Scientist: The target is a MoaD/ThiS family protein from an Anaerolineales bacterium: MTTISVTLYGRLRDYLPREQRGKTELPAGDAHTVAELLSALGIDESVMVAVNSEQEVAADHPLVAGDKVLVFAPAAGG

The starting minibinder is: MTIDDVLKEIRKLIEIVQAGRPADATIPVPKSFPINVELPKRAMDVLDDNGVAASVKIGDDYLYIVAPEAGLRITIRKEN

Predicted starting complex, target first:
Amino acid sequence: MTTISVTLYGRLRDYLPREQRGKTELPAGDAHTVAELLSALGIDESVMVAVNSEQEVAADHPLVAGDKVLVFAPAAGG
Amino acid sequence: MTIDDVLKEIRKLIEIVQAGRPADATIPVPKSFPINVELPKRAMDVLDDNGVAASVKIGDDYLYIVAPEAGLRITIRKEN
Repeated sequence: MTTISVTLYGRLRDYLPREQRGKTELPAGDAHTVAELLSALGIDESVMVAVNSEQEVAADHPLVAGDKVLVFAPAAGG
Repeated sequence: MTIDDVLKEIRKLIEIVQAGRPADATIPVPKSFPINVELPKRAMDVLDDNGVAASVKIGDDYLYIVAPEAGLRITIRKEN
């Protein structure tokens, strides 16, 4: 495994070309943490990130090749 | 109750908002129903496939989904 799999949901899909349907692969060497991954994609707004089965991980959460990252737009309130 | 049952209810709410009406509903699930990463992943796949851009908030006992421009609010909540 040499890449990190990323899926963006909702309005966050606008950070990628429409034909990618919110999905992209990043070389693992380009992002060693969630914060680096978000920067590589140009995402500087508040988001909720799940890595593999861990929901709502912190920005300093480490990333390795083969990780699956889900990025959601956060809802206020409830 | 399965996740597919929850997704079926979400699709019904999507039909309502696509017909031009607001939808605000709570979908109760049993205490044993897992509120984990799979639920928002699959729910958001359904919403995105239908052109509804939503935001989420997840807690131990609930998943909150909102798409204000569509007039859609969904709460999936564990029963007591």

All structures and outcomes here are computed predictions, with nothing measured in a lab.

What happens with phenylalanine in place of Val56, on the binder's second strand?

Colleague: That design is expected to be a much weaker binder. Val56 rests against the target's Phe72 and forms backbone hydrogen bonds with its Ala73 and Ala75. With phenylalanine, no reliable binding arrangement emerges, perhaps because the rigid ring is too bulky to let the backbones pair.

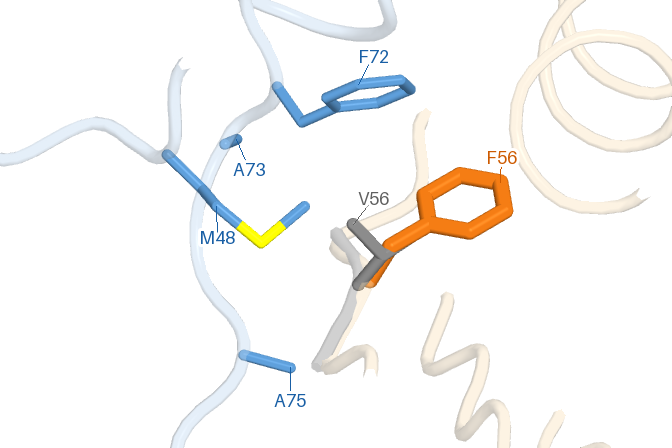
Phenylalanine (orange) in place of Val56 (gray), overlaid on the baseline pose, with target Met48, Phe72, Ala73 and Ala75 in blue. Each close-up shows one of several predicted models, with close polar atoms joined by dashes; the discussion ignores those that don't recur across predictions.

Scientist: How about glutamate in place of Lys41 in the second helix, with alanine in place of Val66 in the third strand?

Colleague: The predicted effect is strongly negative. Lys41 lies against the target's Leu70 and Val66 against its Ala75, but the variant's placement is uncertain. Alanine may leave a packing gap, though neither substitution can be blamed separately.

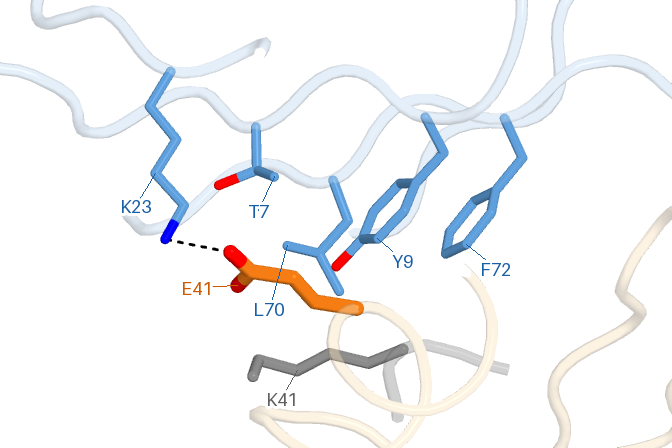
Glutamate in place of Lys41, with target Tyr9, Leu70 and Phe72.

Scientist: And tyrosine in place of Val37, in a binder loop?

Colleague: It is computed to be unfavorable. Valine touches target Ala50 and Ser53, while tyrosine touches Asn52 and Ser53 and makes a backbone hydrogen bond to Gln55. Hydrogen bonds also appear from binder Ile35 to target Gln55 and from binder Asp45 to target Tyr9. These gains leave the decline unexplained.

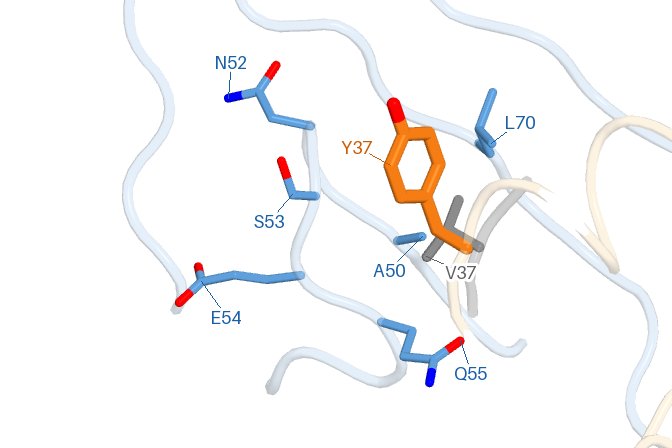
Tyrosine in place of Val37, with target Ala50, Asn52, Ser53 and Gln55.

Scientist: What about phenylalanine in place of Met44 in the second helix, plus lysine in place of Ile58 in the second strand?

Colleague: The pair is predicted to be highly deleterious. Met44 sits against the target's Tyr9 and Phe72, and Ile58 against its Met48 and Gln55. The variant gives no trustworthy complex. Putting a charge beside nonpolar Met48 could be costly, but this design doesn't isolate that.

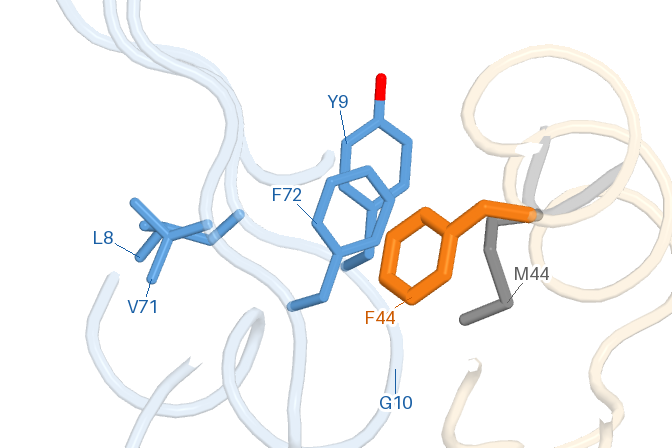
Phenylalanine in place of Met44, overlaid on the baseline pose, with target Tyr9, Gly10 and Phe72.

Scientist: Suppose glutamate in place of Lys41 comes with phenylalanine in place of Met44.

Colleague: This is expected to be a much stronger binder, and it becomes the baseline. Glu41 keeps the contact with target Leu70 and adds a salt bridge to Lys68. Phe44 meets target Tyr9 and Phe72 as methionine does, and its ring may fit those aromatic neighbors better. Binder Ile58 loses touch with target Met48. Both substitutions also appear in the unfavorable pairs, so a poor pair need not rule out its members.

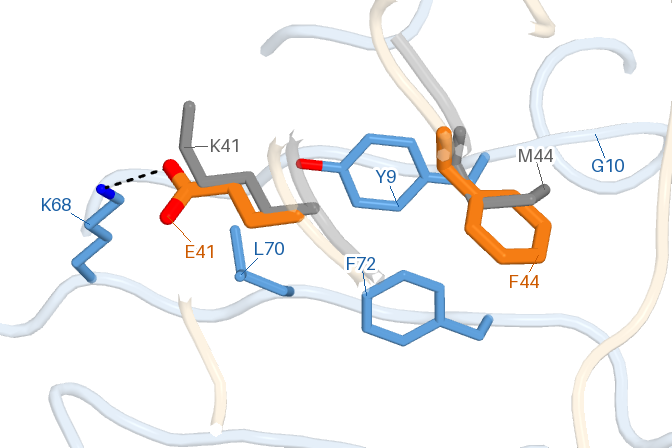
Glutamate in place of Lys41 and phenylalanine in place of Met44, with target Tyr9, Lys68, Leu70 and Phe72.

Scientist: From that baseline, what does arginine in place of Lys57 do?

Colleague: Its predicted effect is sharply negative. This second-strand lysine only grazes target Ala75 and Gly77, yet with arginine the binder can't be placed reliably. The charge is unchanged, and such light contacts don't explain the loss.

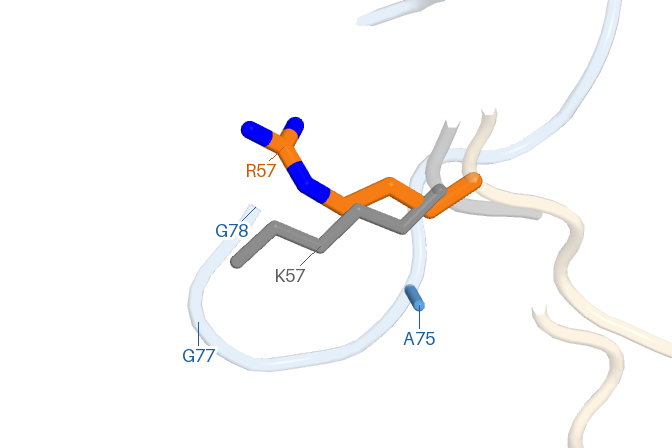
Arginine in place of Lys57, overlaid on the baseline pose, with target Ala75, Gly77 and Gly78.

Scientist: And serine in place of Val37 with tyrosine in place of Ala53, both in loops?

Colleague: Together they are computed to be very unfavorable. Val37 nestles against target Ala50, Ser53 and Gln55, whereas the small, polar serine merely brushes Gln55. Tyr53 keeps alanine's contact with target Gly10. Lost packing is a plausible cause, though tyrosine's bulk may contribute.

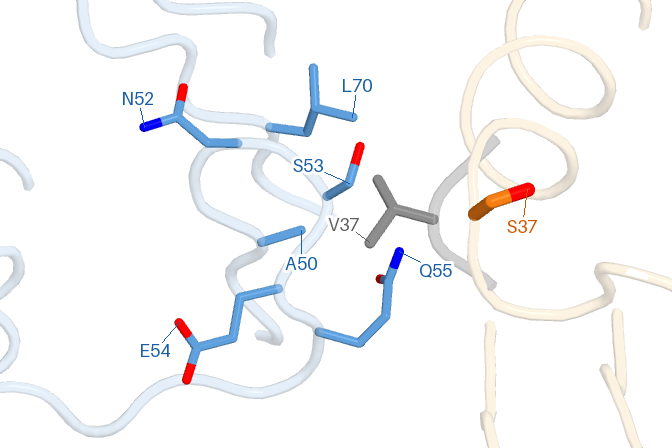
Serine in place of Val37, with target Ala50, Ser53 and Gln55.

Scientist: What about arginine in place of Pro28, in the first strand?

Colleague: A far weaker binder is expected. Pro28 has no consistent contact with the target, and the variant has no dependable bound position. Contacts offer no explanation, though proline might support the binder's own fold.

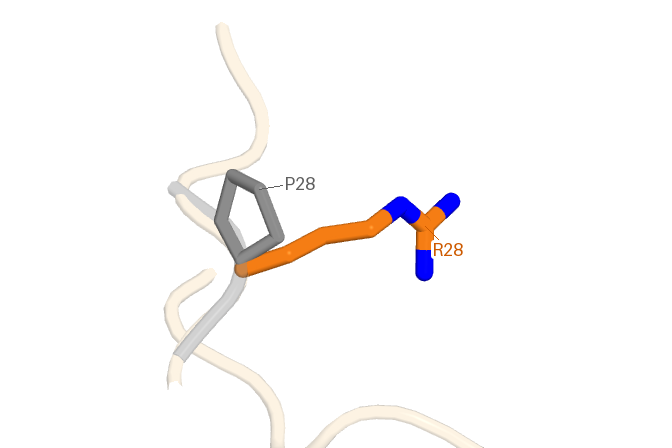
Arginine in place of Pro28, overlaid on the baseline pose, with no target residue near enough to draw.

Scientist: How does aspartate in place of Glu41 fare?

Colleague: It is predicted to be severely deleterious. Glutamate reaches the target's Lys68 while lying against Leu70, and aspartate leaves the complex uncertain. It has the same charge but is one carbon shorter, which suggests that reach matters.

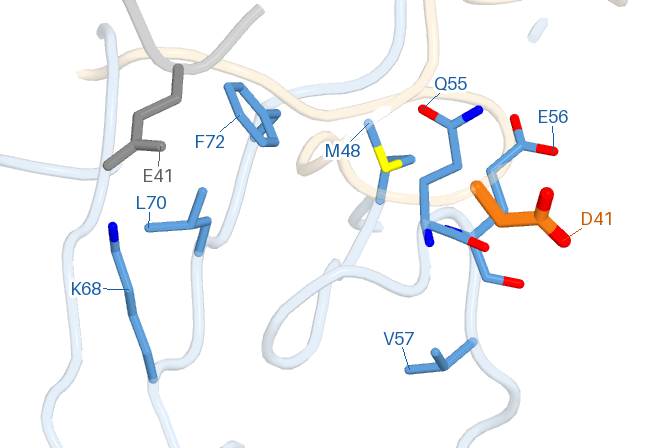
Aspartate in place of Glu41, overlaid on the baseline pose, with target Lys68, Leu70 and Phe72.

Scientist: And methionine in place of Phe44, with proline in place of Val56?

Colleague: The predicted effect is large and negative. Both baseline residues touch target Phe72, with Phe44 also meeting Tyr9, and the variant's contacts can't be trusted. Proline lacks a backbone amide hydrogen, so it could break the pairing with target Ala73 and Ala75. Losing the ring at 44 may also matter.

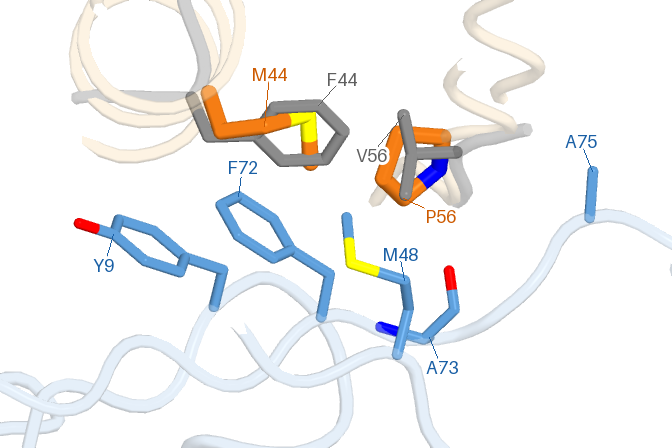
Proline in place of Val56 and methionine in place of Phe44, overlaid on the baseline pose, with target Tyr9, Phe72, Ala73 and Ala75.

Scientist: What does lysine in place of Glu41 do on its own?

Colleague: That reversal is computed to be strongly unfavorable. Glutamate's contacts with target Lys68 and Leu70 give way to an uncertain arrangement, possibly because an attractive charge pair becomes a repulsive one. Since Phe44 stays, this isolates Glu41 as important to the baseline's predicted binding.

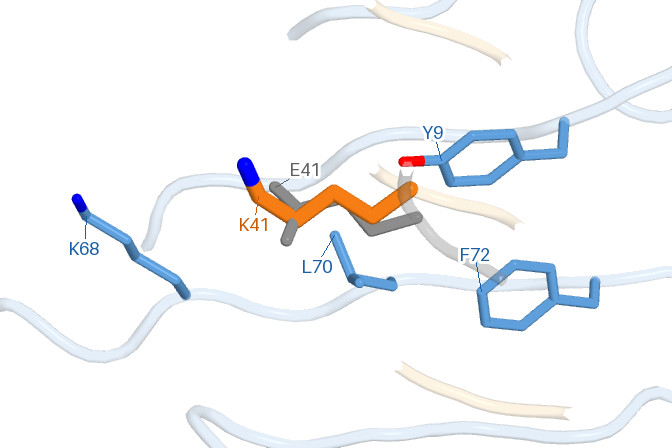
Lysine in place of Glu41, with target Tyr9, Lys68, Leu70 and Phe72.

Scientist: How about aspartate in place of Asn36, in a loop, with alanine in place of Val66?

Colleague: That design is expected to be a much weaker binder. Asn36 skims target Gln55 and Val66 leans on target Ala75, while the variant finds no convincing fit. Both designs containing Ala66 fare badly, hinting that valine's larger nonpolar surface matters, but each carries another substitution.

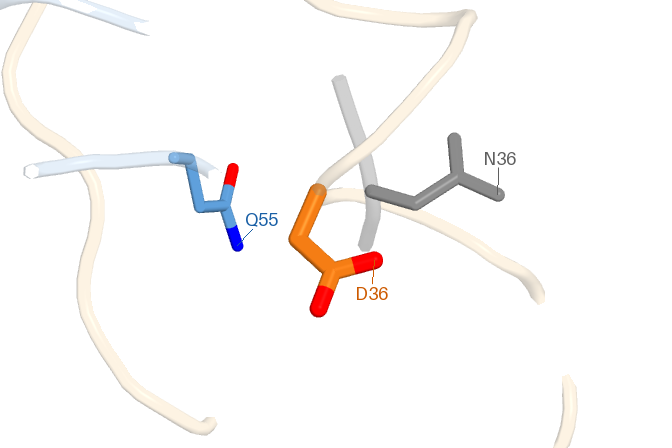
Aspartate in place of Asn36, overlaid on the baseline pose, with target Gln55.

Scientist: And arginine in place of Glu41?

Colleague: The predicted effect is negative. Arginine still touches target Leu70 but cannot form the salt bridge with Lys68, and binder Val37 loses its packing against target Ala50 and Gln55. The missing bridge is a likely cause. Charge alone can't explain everything, though, since arginine costs less than either lysine or aspartate.

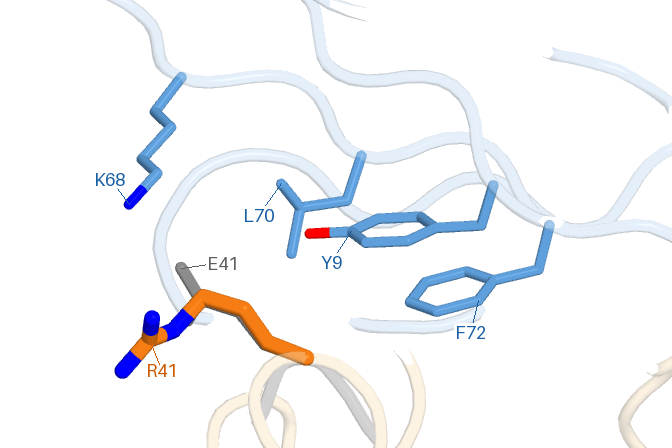
Arginine in place of Glu41, with target Tyr9, Lys68, Leu70 and Phe72.

Scientist: What happens with leucine in place of Val56?

Colleague: It is predicted to be beneficial, and Leu56 joins Glu41 and Phe44 in the baseline. Leucine keeps the contact with target Phe72 and the backbone bonds to Ala73 and Ala75, and it also reaches Met48. Binder Ile58 regains target Met48, while binder Val37 loses target Ala50 but gains a backbone hydrogen bond to Gln55. Leucine seems long enough to fill this nonpolar space without phenylalanine's rigid bulk.

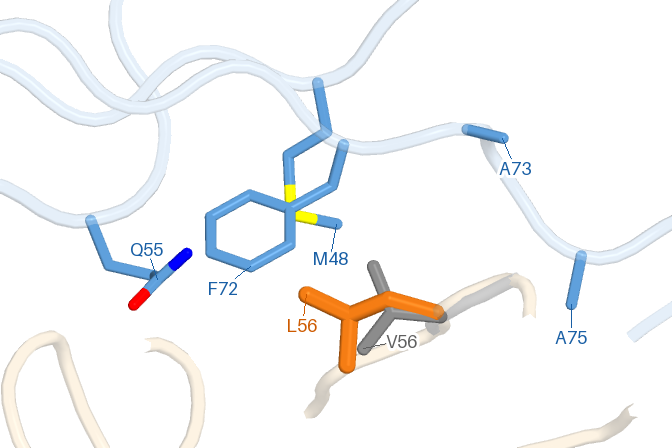
Leucine in place of Val56, with target Met48, Phe72, Ala73 and Ala75.

Scientist: What about asparagine in place of Pro40 and leucine in place of Phe44, both in the second helix?

Colleague: They are computed to be highly unfavorable together. Pro40 and Phe44 both press against target Phe72, and Phe44 against Tyr9 too. No clear bound structure emerges for the variant. Added polarity and a lost ring could each suit this aromatic patch poorly.

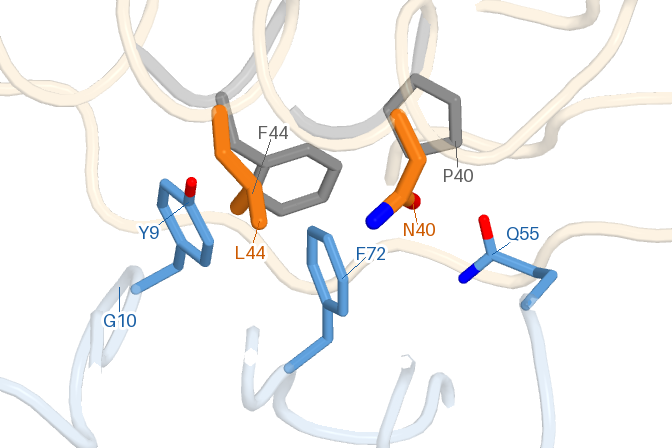
Asparagine in place of Pro40 and leucine in place of Phe44, overlaid on the baseline pose, with target Tyr9 and Phe72.

Scientist: In the same helix, how about phenylalanine in place of Asp45 and glutamate in place of Asp48?

Colleague: The predicted effect is strongly negative. Asp45 hardly meets target Tyr9, but Asp48 hydrogen-bonds to the backbone of target Gly10 and forms a salt bridge with Arg13. The variant's placement is doubtful. Glutamate may be too long to keep both bonds, or the new ring may crowd Tyr9.

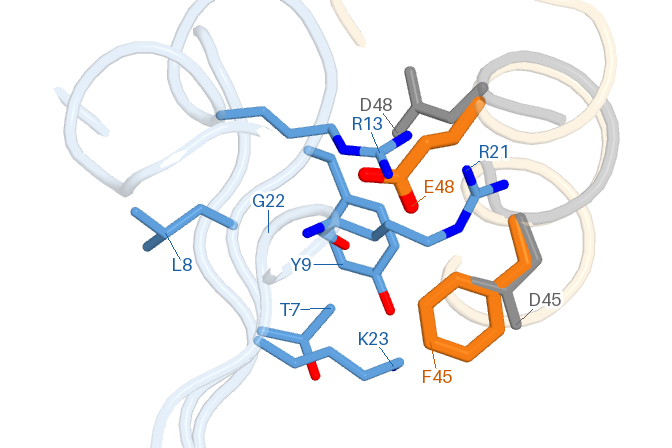
Phenylalanine in place of Asp45 and glutamate in place of Asp48, overlaid on the baseline pose, with target Tyr9, Arg13 and Arg21.

Scientist: And aspartate in place of Tyr64, in the third strand?

Colleague: It is predicted to be very deleterious. Tyr64 makes only glancing contact with target Ala75, and the variant yields no reliable complex. That contact is too slight to explain the result, although the ring may help hold the binder together.

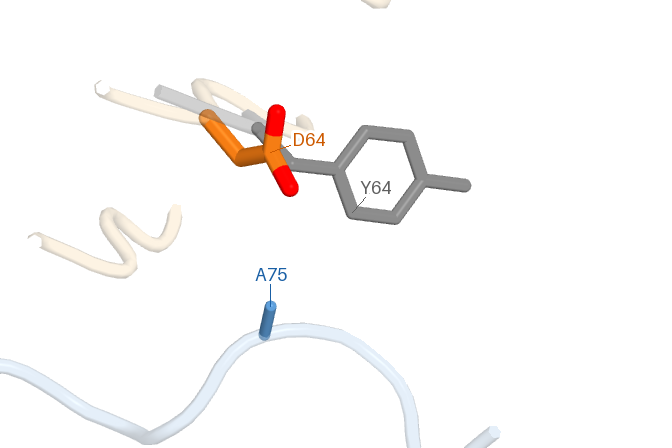
Aspartate in place of Tyr64, with target Ala75.

Scientist: Which design comes out best overall?

Colleague: The one with glutamate in place of Lys41, phenylalanine in place of Met44 and leucine in place of Val56. Its interface is modelled with confidence, and it is expected to be a much stronger binder than the starting design.

Its sequence is: MTIDDVLKEIRKLIEIVQAGRPADATIPVPKSFPINVELPERAFDVLDDNGVAASLKIGDDYLYIVAPEAGLRITIRKEN

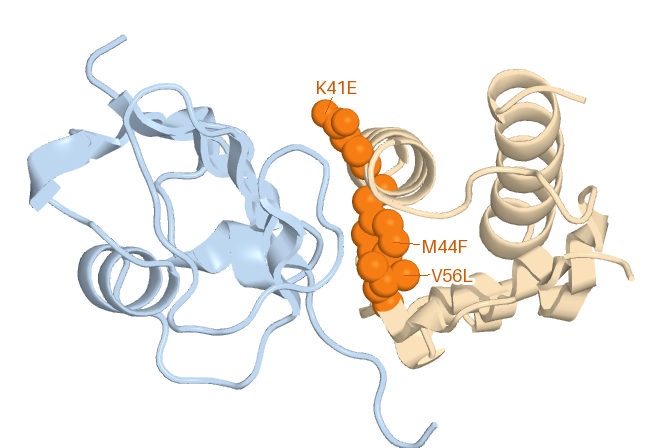
The whole final complex, with the target pale blue, the binder pale orange and the side chains that differ from the start as orange spheres.

Scientist: So what does this target want from a binder?

Colleague: The predictions favor a nonpolar center, with binder Pro40, Phe44 and Leu56 around target Phe72. Phe44 also meets target Tyr9, though its own contribution is never isolated, and Leu56 and Ile58 cover target Met48. Position 56 does best with a medium-sized aliphatic side chain and a backbone free to pair with target Ala73 and Ala75.

Around that center, they favor acidic side chains facing the target's basic ones: Glu41 to Lys68, Asp48 to Arg13 and, in the final model, Asp49 to Arg21. Glu41 has the most direct support. Compact binder residues complete the packing, with Val37 along target Ser53 to Gln55, Ala53 at Gly10 and Val66 at Ala75.

They disfavor a shorter acid or a positive charge at binder position 41, phenylalanine at 56 and tyrosine at 37. Proline at 56, lysine at 58 and alanine at 66 are suspect, but appear only in pairs. They also favor keeping the binder's Pro28, Lys57 and Tyr64, whose substitutions are computed to be very unfavorable despite little or no target contact beforehand.